Designing a minibinder against a DUF4255 protein

The target was a DUF4255 domain-containing protein from Cytophagia, and the sequence used may represent just one domain of it. Its binding site combined a largely hydrophobic helical stretch near the C-terminus with neighboring loops that offered polar side chains and backbone groups.

Target sequence: MIKECLKYVSNELDDFLKRKYNSQESRVQLGAILDQSGSIPEENRNKILLTLVNLEHETVTNTTLSGRTGAGKFSQYYPPLSFNMNVLFSGLFNQYEESLKFISDTIYFFQAKPIFNAQNSPDLDNRVLQLTLEVLKMNSNETYNLWSSMGAKYVPSIVFKVRMLTFQADQVMEIISLINTQGVEARPA

The starting binder had 67 residues in three helices: SDLEDAIFMMARVIINFAAGNAKNFFKAVDKFEKHVKKYFGDDPKDPDIQLSLKVSRKLTKAMKASQ

In silico complex, binder last:
């Protein structure tokens, strides 16, 4: 689930860069900045590198679900689980100015498409209701602590907070059962 | 598992139905039905799959009627 979502986000950015620069060159990689020897792996060179740097989750205790059918609405709400991921996007290009350029493109892309859901992202993992990306505010101390904890030297970079909303299988079966018993009528949005 | 994948594909069907997005709804239904046929056959015996197929057909009928 987490790997699939980060890979999906990575591929979306890579596809954007391929279109913008009319190139088939892959410019986006998912991975740690350094390998176990403390070296930058060759596959990370000349890439925007996505690195998961923090993961938190919220366990939701409210089991009420909400849905809509036809002219009526379901009275039940089924709150999703939430995972908050801090994802570091690092410019590891040989030329410093290229790193600045591609980091700027990364910011532009996700500001233009900050939400990934079933309607706009049909290939997203079926367990994922929604992904939301927003720039994470970081002061100088937080930035220093991040790079120091990784044992890597600062490069042009940005951190996005990626919020992933998910359902459980038994929650979905409850909704399916309610639709079967209560009926359904579609209305145009 | 193949069962869980089918259940989550039905979640996609329901979400697109509730949003009123007919194009994505029919795509989601097609993916779900192809998955069920591939892994559970033309006459699936799992009660959760049977219920899911029944509801998918009800939603499809309602969506077509709204077009």
């Amino acid at each position: 689930m987490i790997k699939e979502c980060l890979k999906y986000v990575s591929n979306e950015l890579d596809d954007f860069l391929k279109r913008k620069y009319n190139s088939q060159e892959s410019r986006v990689q998912l991975g740690a900045i350094l390998d176990q020897s403390g070296s930058i792996p060759e596959e990370n060179r000349n890439k925007i590198l996505l690195t998961l740097v923090n993961l938190e989750h919220e366990t939701v205790t409210n089991t009420t679900l909400s849905g809509r059918t036809g002219a009526g609405k379901f009275s039940q709400y089924y709150p999703p689980l939430s995972f908050n991921m801090n994802v570091l996007f690092s410019g590891l290009f040989n030329q410093y100015e290229e790193s600045l350029k591609f980091i700027s493109d990364t910011i532009y892309f996700f500001q233009a498409k900050p939400i990934f859901n079933a309607q706009n992202s049909p290939d997203l993992d079926n367990r994922v209701l929604q992904l939301t990306l927003e720039v994470l505010k970081m002061n100088s101390n937080e930035t220093y602590n991040l790079w120091s904890s990784m044992g890597a030297k600062y490069v042009p970079s940005i951190v996005f907070k990626v919020r992933m909303l998910t359902f459980q299988a038994d929650q979905v079966m409850e909704i399916i059962s309610l639709i079967n018993t209560q009926g359904v009528e579609a209305r145009p949005a | 598992s193949d069962l869980e994948d089918a259940i989550f594909m039905m979640a996609r069907v329901i979400i697109n139905f509730a949003a009123g997005n007919a194009k994505n709804f029919f795509k989601a239904v097609d993916k779900f039905e192809k998955h069920v046929k591939k892994y559970f056959g033309d006459d699936p015996k799992d009660p959760d799959i049977q219920l899911s197929l029944k509801v998918s057909r009800k939603l499809t009928k309602a969506m077509k009627a709204s077009q």

The binder's first helix lay against the target's A118–R127 loop and its A169–N180 stretch. The third helix ran along target residues from M173 to V184, while the second reached the edge of the loop. Below, residues numbered up to 67 belong to the binder, and all higher numbers belong to the target.

All structures and binding effects described here were computed, not measured. Each mutant carried one substitution and was compared with the baseline, the best design up to that point.

1. A19S, in the first helix, was predicted to leave binding about the same. Alanine had only grazed target Q119 and A189, and serine was similarly loose against T69 and Q119. The added hydroxyl found no steady partner, and the starting design remained the baseline.

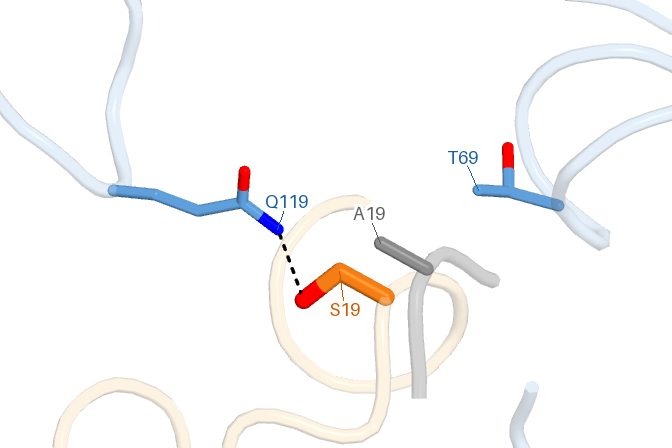
A19S beside target T69 and Q119, with the old side chain in gray, the new one in orange and target residues in blue. Here and below, any dashes link polar atoms that lie close in one sampled model; only those that persist from model to model count as bonds in the text.

2. N16Y, also in the first helix, was predicted to strengthen binding greatly. Asparagine had hardly reached target A118 and Q119, whereas tyrosine rested against both and hydrogen-bonded to the backbone of A118. A long aromatic side chain with a polar tip probably suited this loop because it could both cover the surface and satisfy a backbone group. This mutant became the baseline.

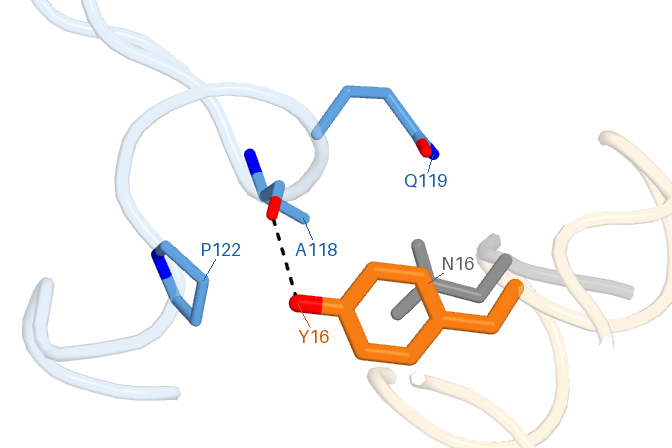
N16Y with target A118, Q119 and P122.

3. A11L, in the middle of the first helix, was expected to help. Leucine kept alanine's contact with target V172 and extended to F167, plausibly filling hydrophobic space that a methyl group had left open. Binder E4 and D5 also gained salt bridges to target R127. The substitution was carried forward, so the baseline now held both L11 and Y16.

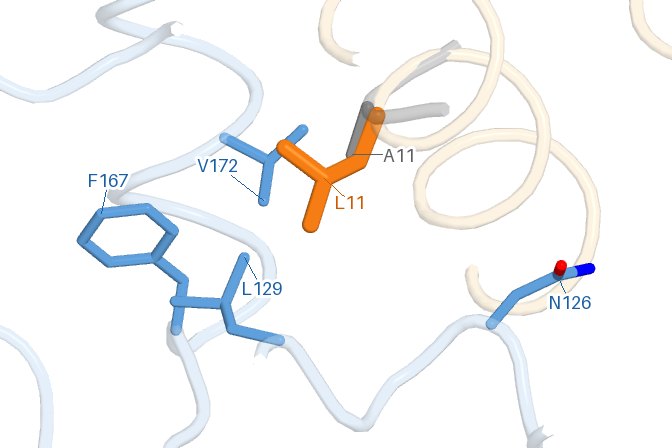
A11L among target N126, L129, F167 and V172.

4. D48Y, in the third helix, brought no clear predicted change. Tyrosine leaned on target M173 as aspartate had, and binder I15 picked up a contact with target G70. The ring itself reached no new partner, and the substitution was not kept.

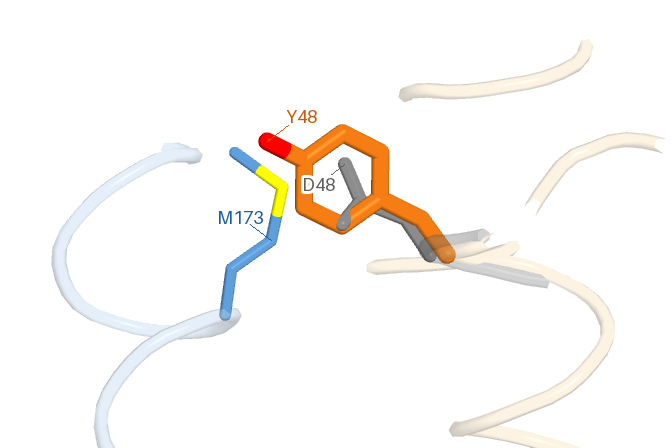
D48Y next to target M173.

5. N24Y, in the second helix, was expected neither to help nor to hurt. Tyrosine turned a glancing contact with target P122 into a firmer one. Aromatic rings often sit well against proline, but this peripheral contact apparently added little, and the baseline kept N24.

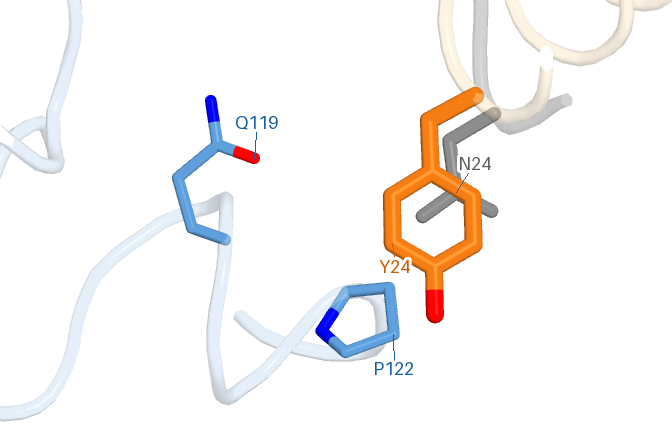
N24Y with target Q119 and P122.

6. A65E, near the end of the third helix, was predicted to be neutral. Neither alanine nor glutamate made lasting contact with the target, which probably explained why the added charge mattered so little. The baseline stood.

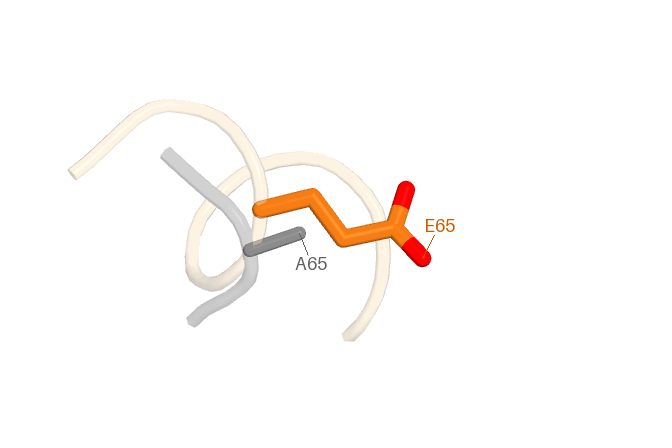
A65E, with no target residue near enough to be drawn.

7. D48M left predicted binding essentially unchanged. Methionine lay against target M173, just as aspartate had. Pairing two flexible hydrophobic side chains seemed to offer no advantage at this third-helix position, so D48 stayed.

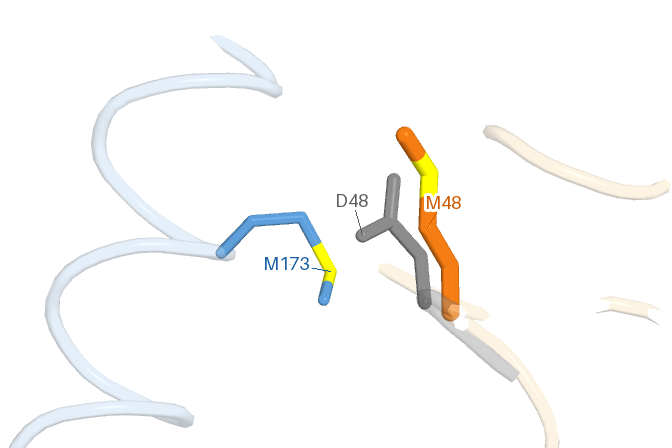
D48M next to target M173.

8. D5E, early in the first helix, was expected to bind about as well as the baseline. Although the charge was the same, the longer glutamate lost aspartate's salt bridge and only brushed target R127. Binder F17 also lost its contact with target V184. Neither interaction appeared essential, and D5 was retained.

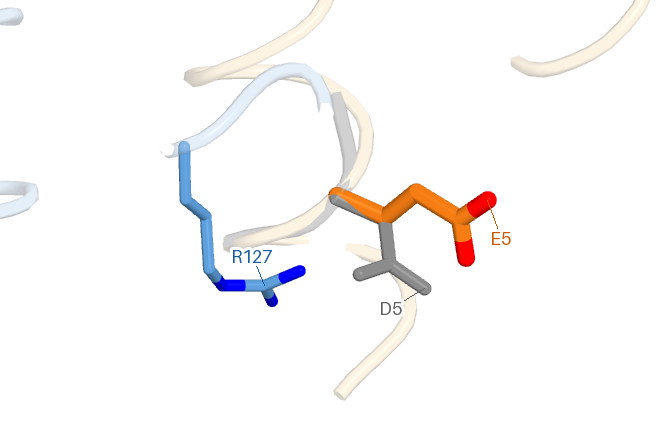
D5E beside target R127.

9. S66M, at the end of the third helix, gave neither a predicted gain nor a loss. Serine had skimmed target R187, while methionine settled against A186, and binder I14 gained a contact with target I175. Extra packing at this far edge of the site seemed to count for little, and the mutant was set aside.

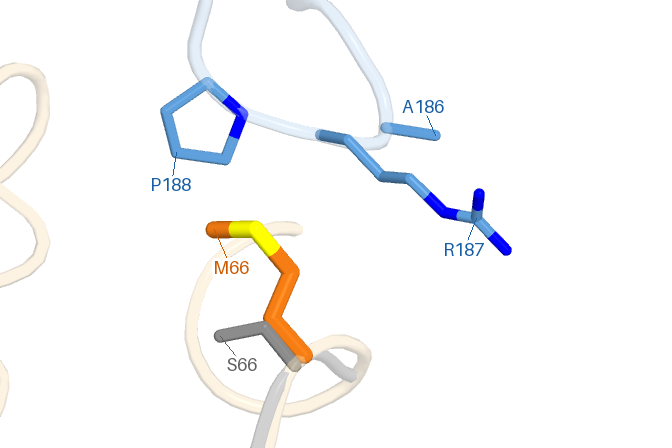
S66M with target A186, R187 and P188.

10. I7A, in the first helix, was predicted to make little difference. Isoleucine had nestled against target A169, V172 and M173, whereas alanine made only faint contact with V172, M173 and I176. Elsewhere, binder E4, L11 and I14 gained contacts with target A169, I175 and I176, respectively, while binder F8 lost Q168 and L59 lost V184. The new contacts may have offset the missing bulk. The baseline kept I7.

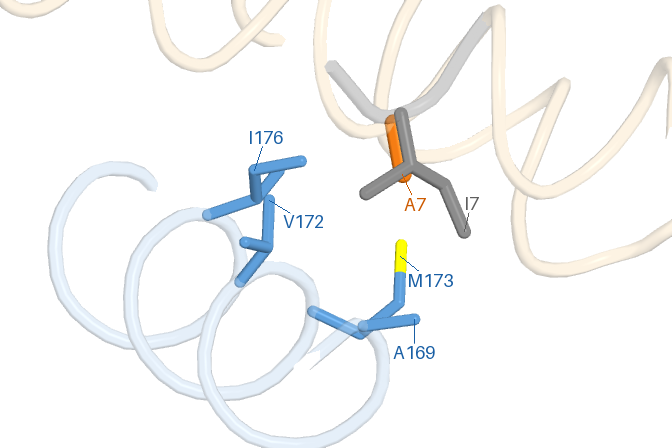
I7A among target A169, V172, M173 and I176.

11. L51Q, in the third helix, came out about level with the baseline in predicted binding. Leucine had touched target I176, S177 and N180. Glutamine gave up I176, kept the others and hydrogen-bonded to S177. Binder I15 gained target A71, but F17 lost V184 and K58 lost a hydrogen bond to N180. These trades may have roughly cancelled, and L51 stayed.

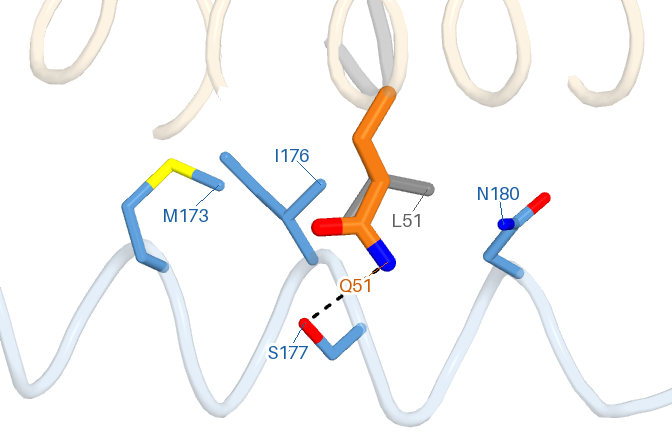
L51Q with target M173, I176, S177 and N180.

12. Q50K had no appreciable predicted effect and was not adopted. Neither glutamine nor lysine engaged the target steadily from this third-helix position, so the new positive charge presumably had nothing to act on.

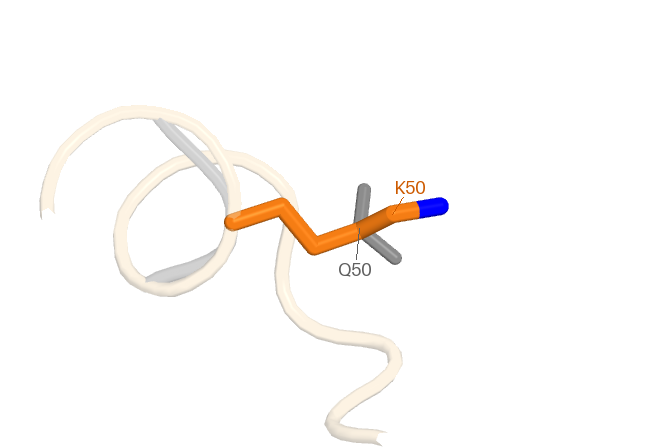
Q50K, with no target residue close enough to show.

13. D48K was expected to be neither a stronger nor a weaker binder, and the baseline was unchanged. Lysine preserved the contact with target M173, and binder I14 gained one with target I175. Acidic, aromatic, hydrophobic and basic side chains had now fared alike at position 48, suggesting that this contact was indifferent to chemistry.

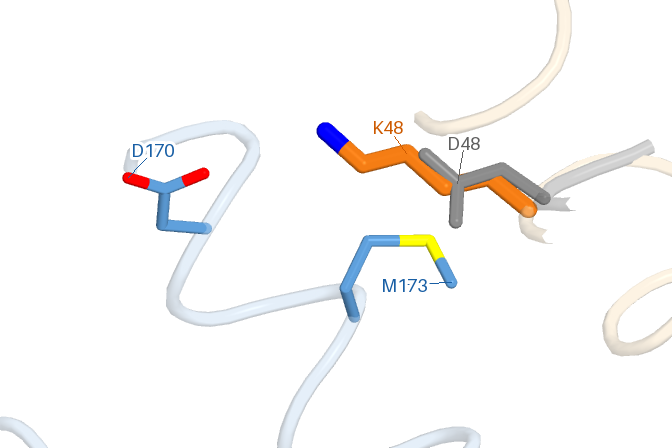
D48K beside target D170 and M173.

14. R12L, in the first helix, was predicted to weaken binding severely. Arginine had lain against target A118 and N126 while hydrogen-bonding to the backbone of P122, L124 and D125. Leucine made none of those bonds and scarcely reached A118 and N126. The loop probably depended on arginine's long reach and its guanidinium group, which can donate hydrogen bonds to several backbone carbonyls at once. R12 was retained.

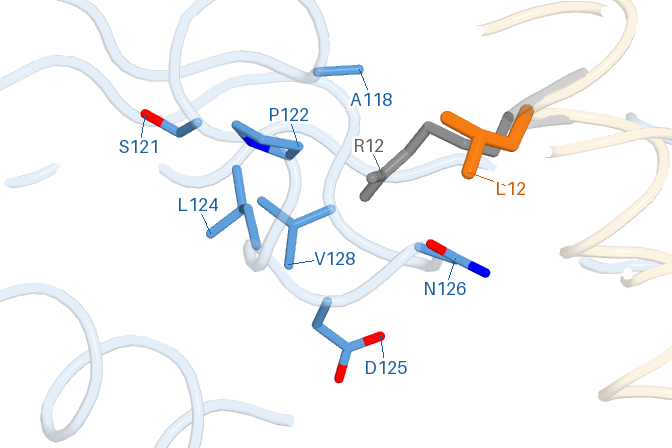
R12L with target A118, S121, P122, L124, D125, N126 and V128.

15. F8V, one turn earlier in the same helix, was a predicted loss. Phenylalanine had spanned both parts of the site, touching target N126 and R127 as well as F167, Q168, A169 and V172. Valine held only N126, R127 and A169, and was probably too small to cover the hydrophobic patch. The binder also lost the E4 salt bridge to R127, the K54 contact with N180 and the K58 bond to that residue's backbone. New contacts from binder E4, I14 and M63 evidently did not compensate, and F8 stayed.

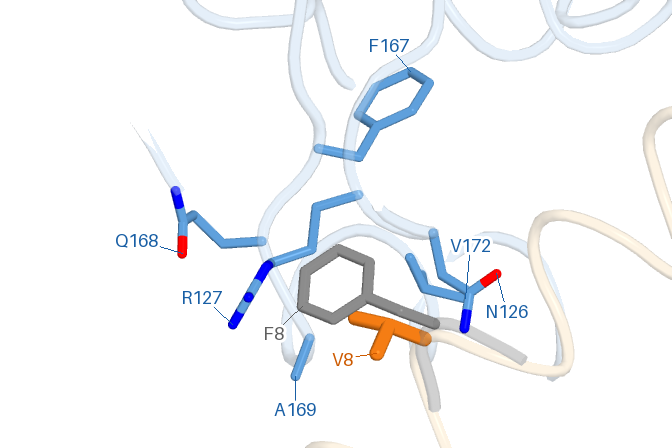
F8V among target N126, R127, F167, Q168, A169 and V172.

16. F8I was expected to hurt badly and was discarded. Like valine, isoleucine kept target N126, R127 and A169 but lost F167, Q168 and V172. Binder E4 again traded its salt bridge for a contact with A169, and I14 gained I175. Hydrophobicity alone seemed insufficient here, since neither beta-branched side chain matched the reach of the flat ring. The contacts did not explain why isoleucine fared worse than valine.

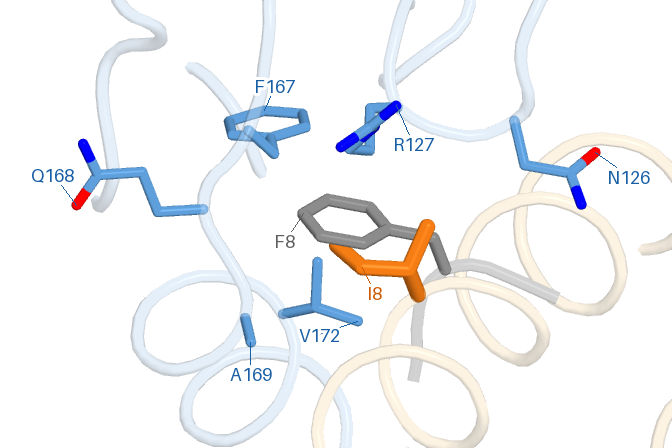
F8I among target N126, R127, F167, Q168, A169 and V172.

17. D5L was predicted neither to improve nor to impair binding, and was not kept. Leucine only grazed target N126, and both the D5 and E4 salt bridges to target R127 disappeared. This suggested that the bridges were dispensable, and that the effects at positions 8 and 11 owed more to packing.

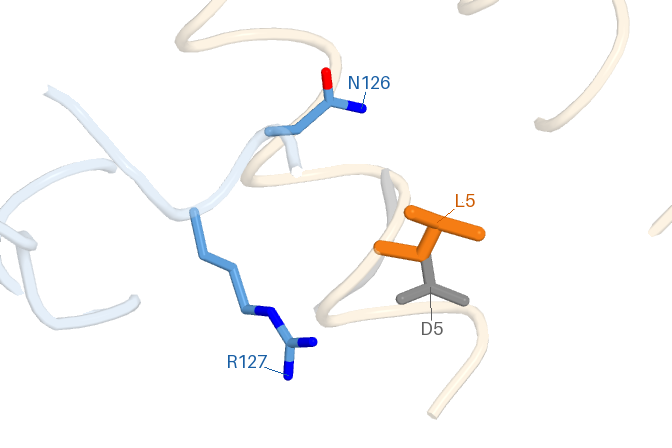
D5L with target N126 and R127.

The best design was mutant 3, which combined A11L with N16Y. It was expected to be a far stronger binder than the starting design, and its interface was modelled with confidence.

Final sequence: SDLEDAIFMMLRVIIYFAAGNAKNFFKAVDKFEKHVKKYFGDDPKDPDIQLSLKVSRKLTKAMKASQ

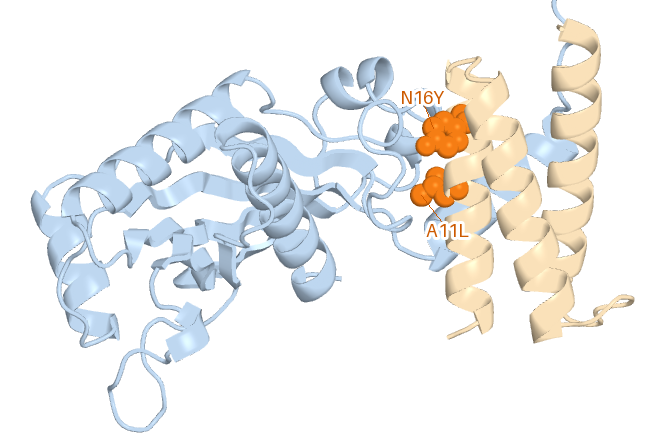
The final complex, with the target in pale blue, the binder in pale orange and the substituted side chains, L11 and Y16, as orange spheres.

For this target, the predictions favored a binder anchored by one face of its first helix. Against the target's loop, they preferred side chains long enough to hydrogen-bond to the backbone: arginine at position 12 for P122, L124 and D125, and tyrosine at position 16 for A118. Against target F167 and V172, they preferred hydrophobic bulk, with phenylalanine at position 8 and leucine at position 11.

The changes to avoid were replacing R12 with a nonpolar residue such as leucine and shrinking F8 to a beta-branched one. Binder positions 5, 7, 19, 24, 48, 50, 51, 65 and 66 tolerated the substitutions tried but offered no clear predicted gain. What the predictions favored most was hydrogen bonding to the loop's backbone together with close coverage of the hydrophobic patch beside it.